# Designing a minibinder for a Prevotellaceae MHC class I antigen

Our target is a Prevotellaceae protein annotated as an MHC class I antigen, possibly one domain of it.

Target sequence: MNTTENRTSIARYIWRIFQHSVIPLSWGICFASVRTLSNGTEFHVQGFKMTGYVRVEYDEGSDTFTVTLTPDENQGNRKIIENVYLDNLISVIDGNVEYCENYETRVRQWLRKQAV

Starting binder sequence: GEEEEFSRDELKELISDPKVLAAFLKVLGQVFPDKEVRRILIAIIEEEEEGEEIDEEELEILMEVLESNKELEDSLVEKL

Predicted complex (target, then binder):
């Protein structure tokens, strides 16, 4: 059921979800890398846990999202997370791309390195 | 964008969550490489960690930076 108009609407819908939270801003999104797919979007991130591509695709049959994480060359294995719901889409991506134990400490260390 | 502004109360509520605060500060460090801004951000983290009130001048700077980030986010949405 993917049309050009439907494909565009799904990508915009996903990005509107991201817009309403500050969490996705922490993922180091390369905005020039943002792409529209037939039923979703794909973009490059530079997170504490993964540097690579995040692909978010909507499955009409199950009314869920599939998140595919593809690290850059030699930085890990592809990971596919199915049956992701709208209300936890951001937290699923965040947990795989950015959030880690002692996150506040990690951010402080990162900020200090950027200041030099 | 321009019609959507953070109030001081909304900002204080947002940064009361350590995960949200850390995410926000990481974005600010990426967008504003100015060393003086980064020193203020680090000071805010240390004040929050010690349970002290954020200085009013620091809060004002943080509000200005937040408004700049909102404009970038809105611009991306319009391109999709």
């Amino acid at each position: 059921m993917n049309t050009t108009e439907n494909r565009t609407s799904i990508a915009r819908y996903i990005w509107r979800i991201f817009q309403h939270s500050v969490i996705p801003l922490s993922w180091g999104i390369c905005f020039a890398s943002v792409r529209t797919l037939s039923n979703g979007t794909e973009f490059h991130v530079q997170g504490f846990k993964m540097t690579g591509y995040v692909r978010v695709e909507y499955d009409e049959g199950s009314d869920t999202f599939t998140v595919t994480l593809t690290p850059d060359e030699n930085q890990g294995n592809r990971k596919i997370i199915e049956n992701v719901y709208l209300d936890n889409l951001i937290s699923v991506i965040d947990g795989n791309v950015e959030y880690c134990e002692n996150y506040e400490t990690r951010v402080r260390q990162w900020l200090r390195k950027q200041a030099v | 964008g321009e019609e959507e502004e953070f109030s001081r109360d909304e900002l204080k509520e947002l940064i009361s969550d350590p995960k949200v605060l850390a995410a926000f500060l990481k974005v600010l460090g990426q967008v504003f490489p100015d060393k003086e801004v980064r020193r203020i951000l680090i000071a805010i983290i240390e004040e929050e960690e010690e349970g002290e009130e954020i200085d009013e001048e620091e809060l004002e700077i943080l509000m200005e930076v937040l408004e700049s980030n909102k404009e970038l986010e809105d611009s991306l949405v319009e391109k999709l």

Nothing here is measured in a lab: every structure and every effect is a computed prediction.

## Helix 2 and its neighbors

We begin with two binder mutations, Glu4Pro and Lys26Arg. Glu4, in a loop, has no steady target contact. Lys26, on helix 2, forms a salt bridge with the target's Glu98, hydrogen-bonds to its Ser26 backbone and rests against its Phe48 and Trp110.

For this binder, the pair is predicted to help binding, and the mutant becomes the parent, our best design so far. Arg26 keeps the salt bridge and lies against the target's Ser26 and Trp110, while Pro4 makes no steady contact. Arginine's flat, charged tip plausibly suits a site that is both acidic and aromatic, but we cannot separate the two mutations.

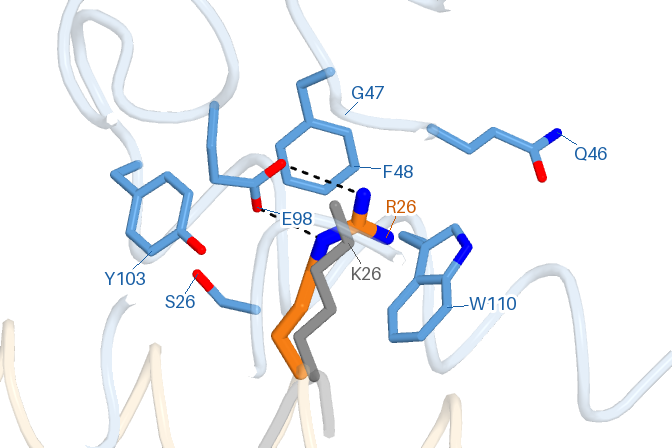
Lys26Arg, with the old side chain in gray, the new one in orange, and target residues including Glu98 and Trp110 in blue. The close-ups each come from a single predicted structure, whose polar contacts are dashed; the text follows the consensus of the predictions, so the two can differ.

One position along comes Val27Asn, where the valine leans on the target's Leu25. The mutation is predicted to boost affinity for the target, so we carry it forward. Asn27 still touches that leucine and now hydrogen-bonds to its backbone. This likely explains the gain, since an amide can satisfy an exposed backbone group and valine's side chain cannot.

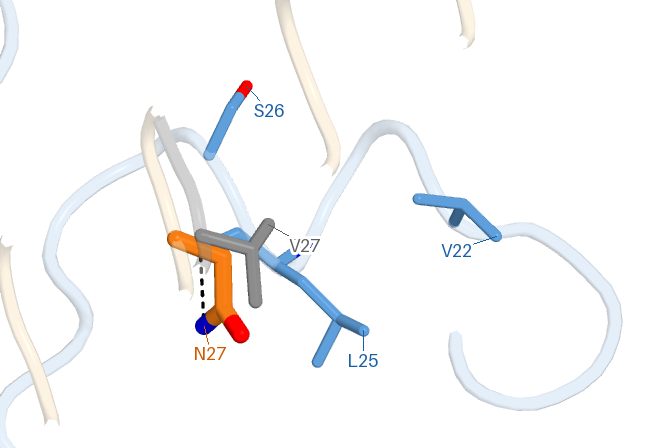
Val27Asn beside the target's Val22, Leu25 and Ser26.

Now take Lys19Tyr, Glu49Gln and Leu72Ala together. Lys19, on helix 2, pairs with the target's Asp94 and touches its Tyr99. Glu49, on helix 3, pairs with the target's Arg108, and Leu72, on helix 4, has no steady contact.

The trio probably makes no difference to predicted binding, and the parent stays. Both salt bridges become hydrogen bonds to the same partners, and Tyr19 lies against the target's Ile23, Tyr99 and Tyr103. Gains and losses may be cancelling out.

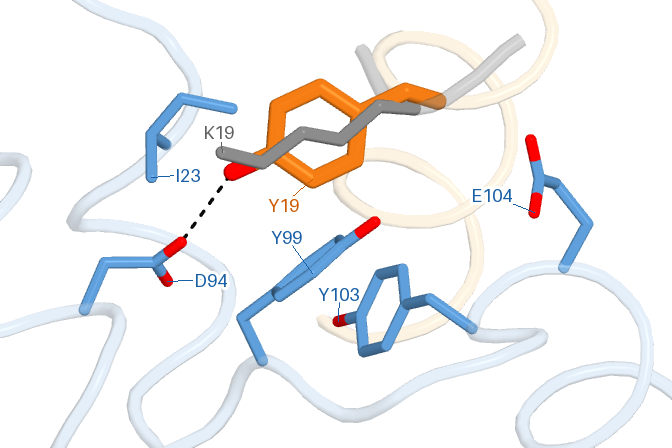
Lys19Tyr among the target's Ile23, Asp94, Tyr99 and Tyr103.

## Along helix 4

We turn to Glu73Gln, at a glutamate that rests against the target's Gln19. For this binder, it is expected to hinder binding. Gln73 actually touches more, adding the target's Leu25 and Phe31, but elsewhere the binder's Gln30 and Arg38 lose hydrogen bonds to the target backbone. The negative charge may matter, although the local contacts don't show why.

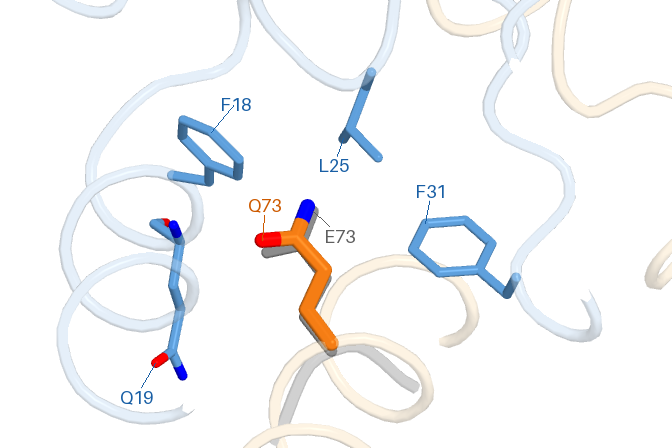
Glu73Gln near the target's Gln19, Leu25 and Phe31.

Glu73Ala shortens that same glutamate to a methyl group. The mutation severely compromises predicted affinity. Ala73 has no steady target contact, and the binder shifts its pose. Since glutamine costs less, I infer that both reach and charge contribute here. We keep the glutamate.

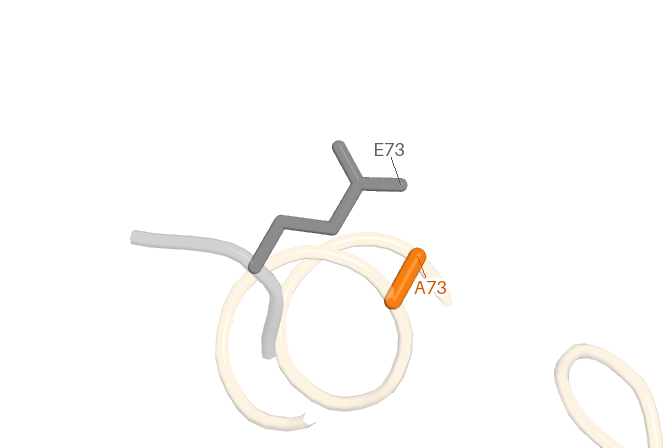
Glu73Ala, with the old binder laid onto the new pose and no target residue near enough to draw.

Next door, Asp74Glu lengthens a side chain that hydrogen-bonds to the target's Gln19. It probably leaves modelled binding about where it is, and the parent is unchanged. Glu74 keeps the bond and adds a salt bridge to the target's Arg16. Perhaps an exposed ion pair gains little over contact with water.

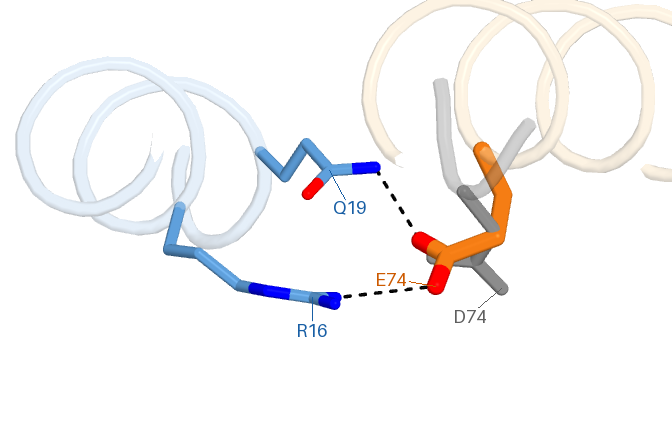
Asp74Glu with the target's Arg16 and Gln19.

Leu76Glu replaces a leucine nestled against the target's Trp15, Phe31 and Val34. For this binder, the prediction is that it hinders binding, so Leu76 stays. Glu76 retains only the Phe31 contact. The likely cost is lost hydrophobic packing, on a patch that offers a carboxylate little in return.

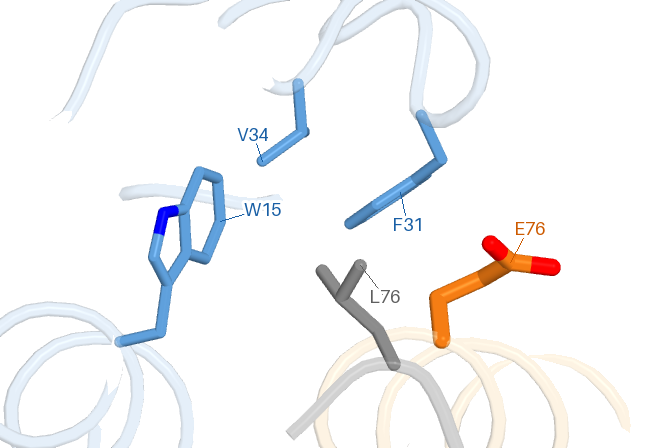
Leu76Glu facing the target's Trp15, Phe31 and Val34.

## Helix 3 and the flanking contacts

Consider Glu46Ile with Lys70Met. Glu46, on helix 3, forms a salt bridge with the target's Arg112, while Lys70, on helix 4, just grazes its Gln19.

Together they compromise computed affinity, and we keep neither. The pose shifts, Ile46 settles against the target's Leu111, Arg112 and Ala115, and Met70 has no steady contact. The new packing may not repay the lost salt bridge, but either mutation could be responsible.

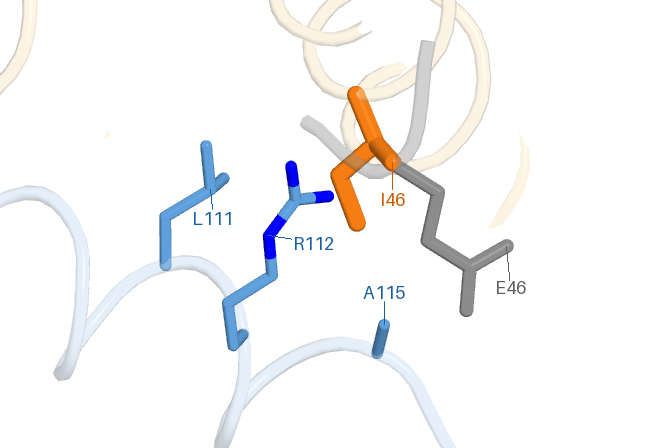
Glu46Ile by the target's Leu111, Arg112 and Ala115, with the old binder laid onto the new pose.

Glu49Gln returns, this time with Asn69Ile. Glu49 is paired with the target's Arg108, and Asn69, on helix 4, only brushes its Leu25.

This pair probably improves binding, by the computation, and gives us a new parent. The pose shifts here too, so movement alone is no guide to outcome. Gln49 hydrogen-bonds to the target's Arg108 and touches its Leu111, while Ile69 rests against its Leu25. A better match to those hydrophobic surfaces is a reasonable explanation, with the credit undivided.

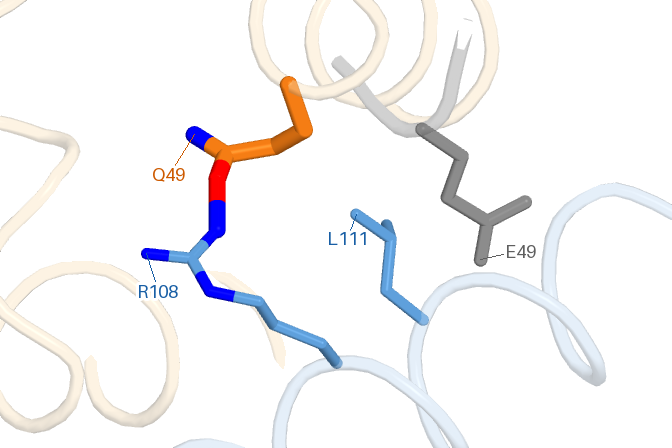
Glu49Gln near the target's Arg108 and Leu111, with the old binder laid onto the new pose.

Now we combine Lys19Tyr, Arg39Gln and Ile45Leu. In this parent, Lys19 pairs with the target's Asp94, hydrogen-bonds to its Ser26 and touches its Ile23 and Tyr103. On helix 3, Arg39 has no steady contact and Ile45 meets the target's Leu111.

For this binder, the combination is predicted to help binding, and all three are carried forward. Tyr19 lies against the same target residues, hydrogen-bonding to Asp94. Leu45 keeps the Leu111 contact, Gln39 stays clear, and the binder's Glu50 gains a salt bridge to the target's Arg112. Tyrosine's ring and hydroxyl seem suited to this mixed surface, but it also appeared in a neutral mutant, so its companions or the pose may matter.

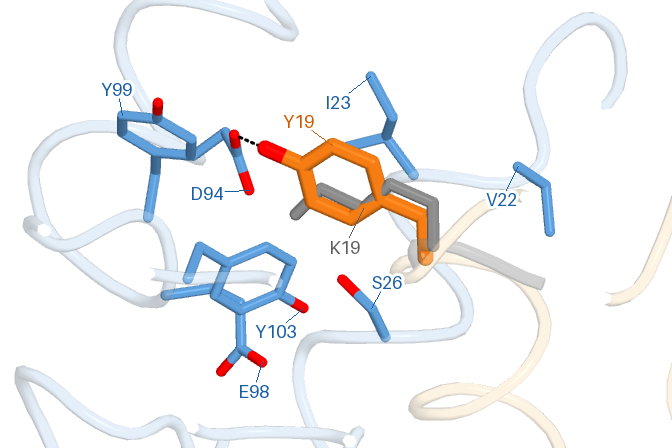
Lys19Tyr among target residues including Ile23, Ser26, Asp94 and Tyr103.

Next are Asp17Ser and Glu50Asp. Asp17, in the loop before helix 2, skims the target's Val22, and Glu50, on helix 3, has that bridge to its Arg112. The mutations compromise predicted affinity and are dropped. Ser17 has no steady contact, Asp50 keeps the bridge, and the binder's Glu46 loses touch with the target's Ala115. These small changes don't tell us which mutation is at fault.

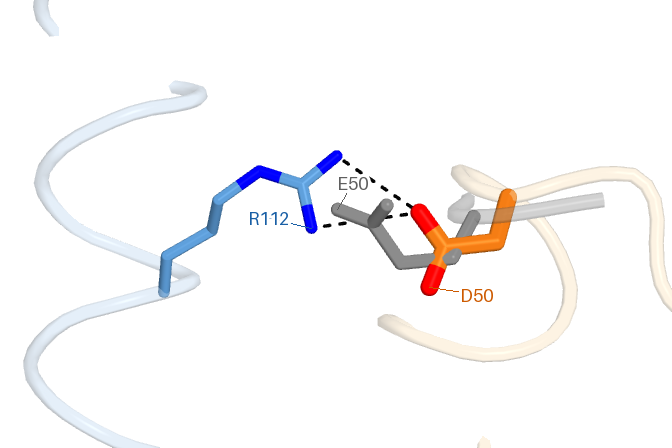
Glu50Asp with the target's Arg112.

Ile42Lys, Glu46Val and Leu66Trp come as a set. On helix 3, Ile42 touches the target's Gln114 and Ala115, and Glu46 its Leu111 and Ala115. Leu66 has no steady contact.

The set probably impairs binding, with a large computed loss, so the parent stands. The pose shifts, and neither Lys42 nor Val46 holds a contact, while Trp66 reaches the target's Val22 and Leu25. Lysine may be unwelcome near the target's arginines, or tryptophan's bulk may displace the binder.

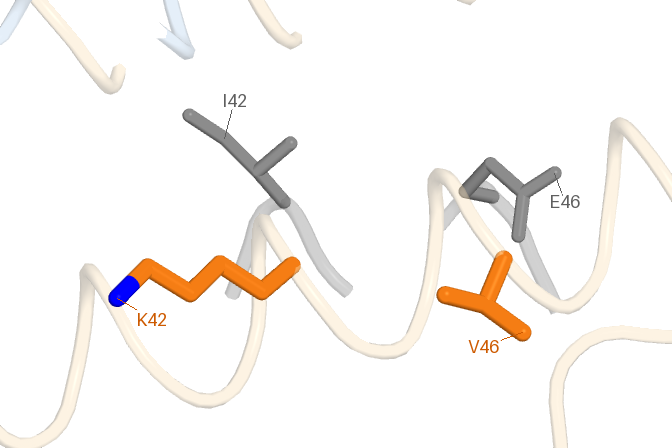
Ile42Lys and Glu46Val, with the old binder laid onto the new pose and no target residue near enough to draw.

## Around the target's Trp15, Gln19 and Phe31

Leu76Ala revisits the leucine that meets the target's Trp15, Phe31 and Val34. For this binder, it is expected to hinder binding, and we leave it behind. Like glutamate, alanine retains only Phe31. Because an uncharged replacement also loses ground, the leucine's hydrophobic bulk is probably what counts.

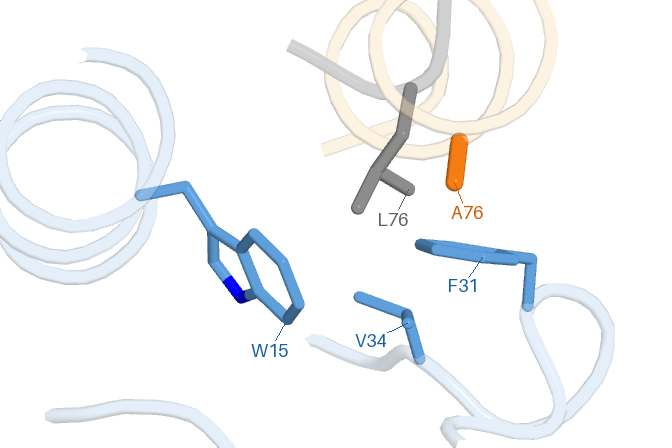
Leu76Ala facing the target's Trp15, Phe31 and Val34.

Now we pair Asp17Ile with Lys70Arg. Asp17 skims the target's Val22, and Lys70 in this parent hydrogen-bonds to its Gln19 backbone. These mutations compromise modelled affinity and are not kept. Ile17 makes no steady contact, and Arg70 gives up the bond, merely brushing the target's Leu25. That may be the cost, though aspartate can also stabilize the start of a helix, a job isoleucine cannot do.

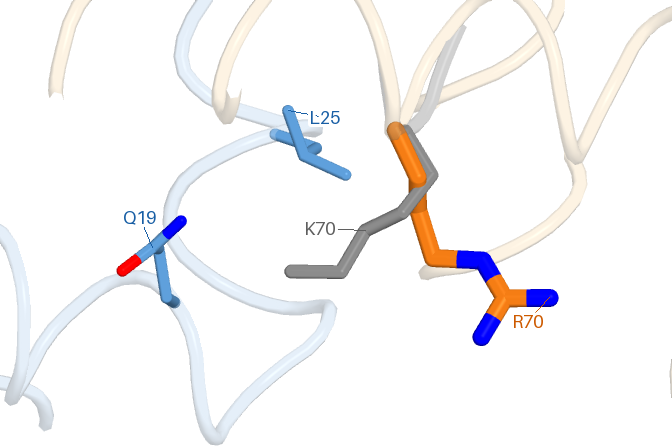
Lys70Arg near the target's Gln19 and Leu25.

Take Val20Leu, Gln30Leu and Leu80Arg. On helix 2, Val20 touches the target's Val22, and Gln30 hydrogen-bonds to its backbone at Ile29 and Phe31. Leu80, at the binder's C terminus, lies against the target's Arg12 and Trp15.

The trio probably impairs binding severely, according to the prediction, and the parent remains. The pose shifts. Leu20 adds the target's Ile23, Leu30 trades the hydrogen bonds for contact with its Trp110, and Arg80 has no steady contact. Unsatisfied backbone groups and repulsion from the target's Arg12 are both plausible causes.

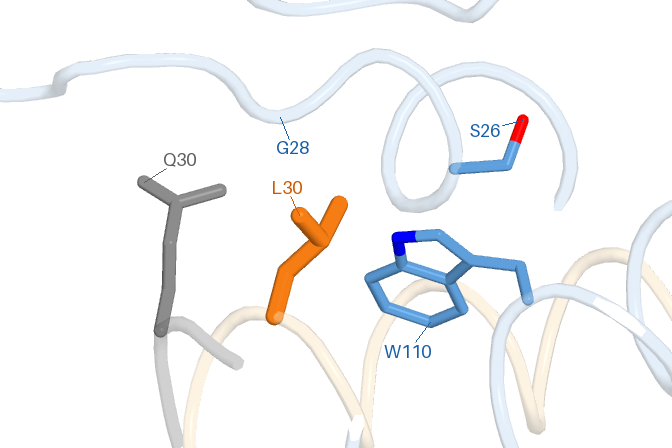
Gln30Leu near the target's Ser26, Gly28 and Trp110, with the old binder laid onto the new pose.

## Acidic positions on helices 3 and 4

Here we have Glu46Arg, Glu73Leu and Val77Asn. Glu46 touches the target's Leu111 and Ala115. On helix 4, Glu73 meets the target's Gln19, Leu25 and Phe31, and Val77 its Trp15, Arg16 and Gln19.

For this binder, they are predicted to hinder binding, so none is kept. Arg46 makes only glancing contacts, including with the like-charged Arg112 of the target. Leu73 swaps the target's Gln19 for its Trp15, and Asn77 hydrogen-bonds to that Gln19 but loses Arg16. The result fits a preference for glutamate at 46 and 73, without isolating either.

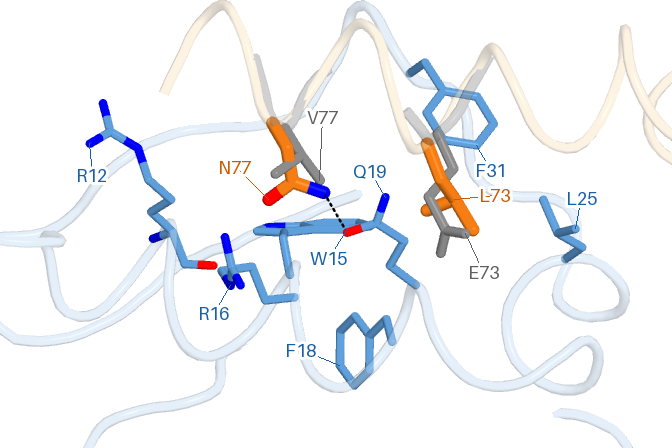
Glu73Leu and Val77Asn among target residues including Trp15, Gln19, Leu25 and Phe31.

Glu50Asp now comes alone, shortening the glutamate that pairs with the target's Arg112. The mutation compromises predicted affinity, so Glu50 stays. Asp50 keeps the salt bridge, while the binder's Glu46 leaves the target's Leu111 and also pairs with Arg112. The shorter reach may strain the fit, or aspartate may favor the helix less. This mutation could account for the earlier loss alongside Asp17Ser.

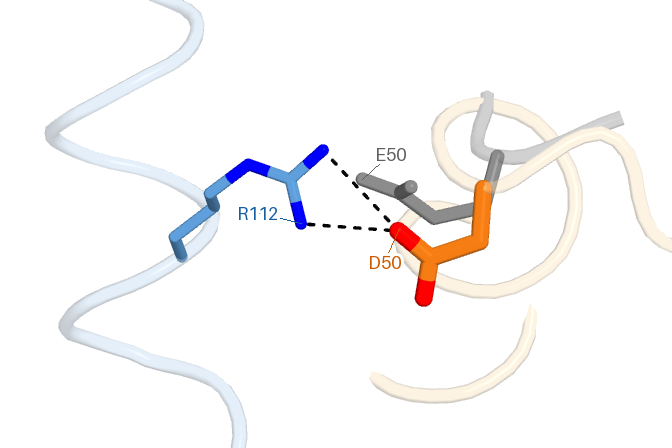
Glu50Asp beside the target's Arg112.

## What this target wants from a binder

The best design carries Glu4Pro, Lys19Tyr, Lys26Arg, Val27Asn, Arg39Gln, Ile45Leu, Glu49Gln and Asn69Ile. It is predicted to bind far better than the starting design, with a confidently modelled interface.

Its sequence: GEEPEFSRDELKELISDPYVLAAFLRNLGQVFPDKEVRQILIAILEEEQEGEEIDEEELEILMEVLESIKELEDSLVEKL

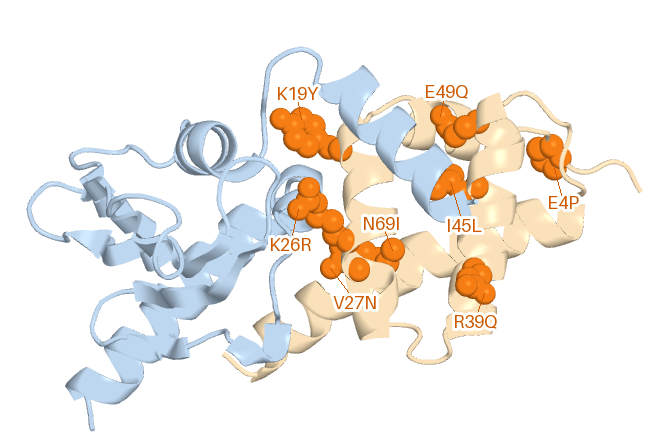
The final complex, with the target in pale blue, the binder in pale orange and side chains that differ from the start as orange spheres.

On binder helix 2, the predictions favor amides that reach the target's backbone: Asn27 at its Leu25 and, less directly tested, Gln30 at its Ile29 and Phe31. They also favor designs with Arg26 by the target's Glu98 and Trp110, and Tyr19 by its Asp94 and Tyr103, although neither is tested alone.

On helix 3, the favored arrangement puts hydrophobic Ile42 and Leu45 against the target's stretch from Leu111 to Ala115, with Glu46 alongside. Gln49 meets the target's Arg108, and a full-length glutamate at 50 meets its Arg112.

Along helix 4, the predictions favor glutamate at 73 and a bulky hydrophobic side chain at 76, against the target's Trp15, Phe31 and Val34. Val77 and Leu80 extend that packing, and position 74 accepts either acid.

The predictions argue against shortening the side chains at 50, 73 or 76, neutralizing Glu73, or charging position 76. More tentatively, they disfavor new positive charges near the target's arginines and giving up backbone hydrogen bonds for extra packing.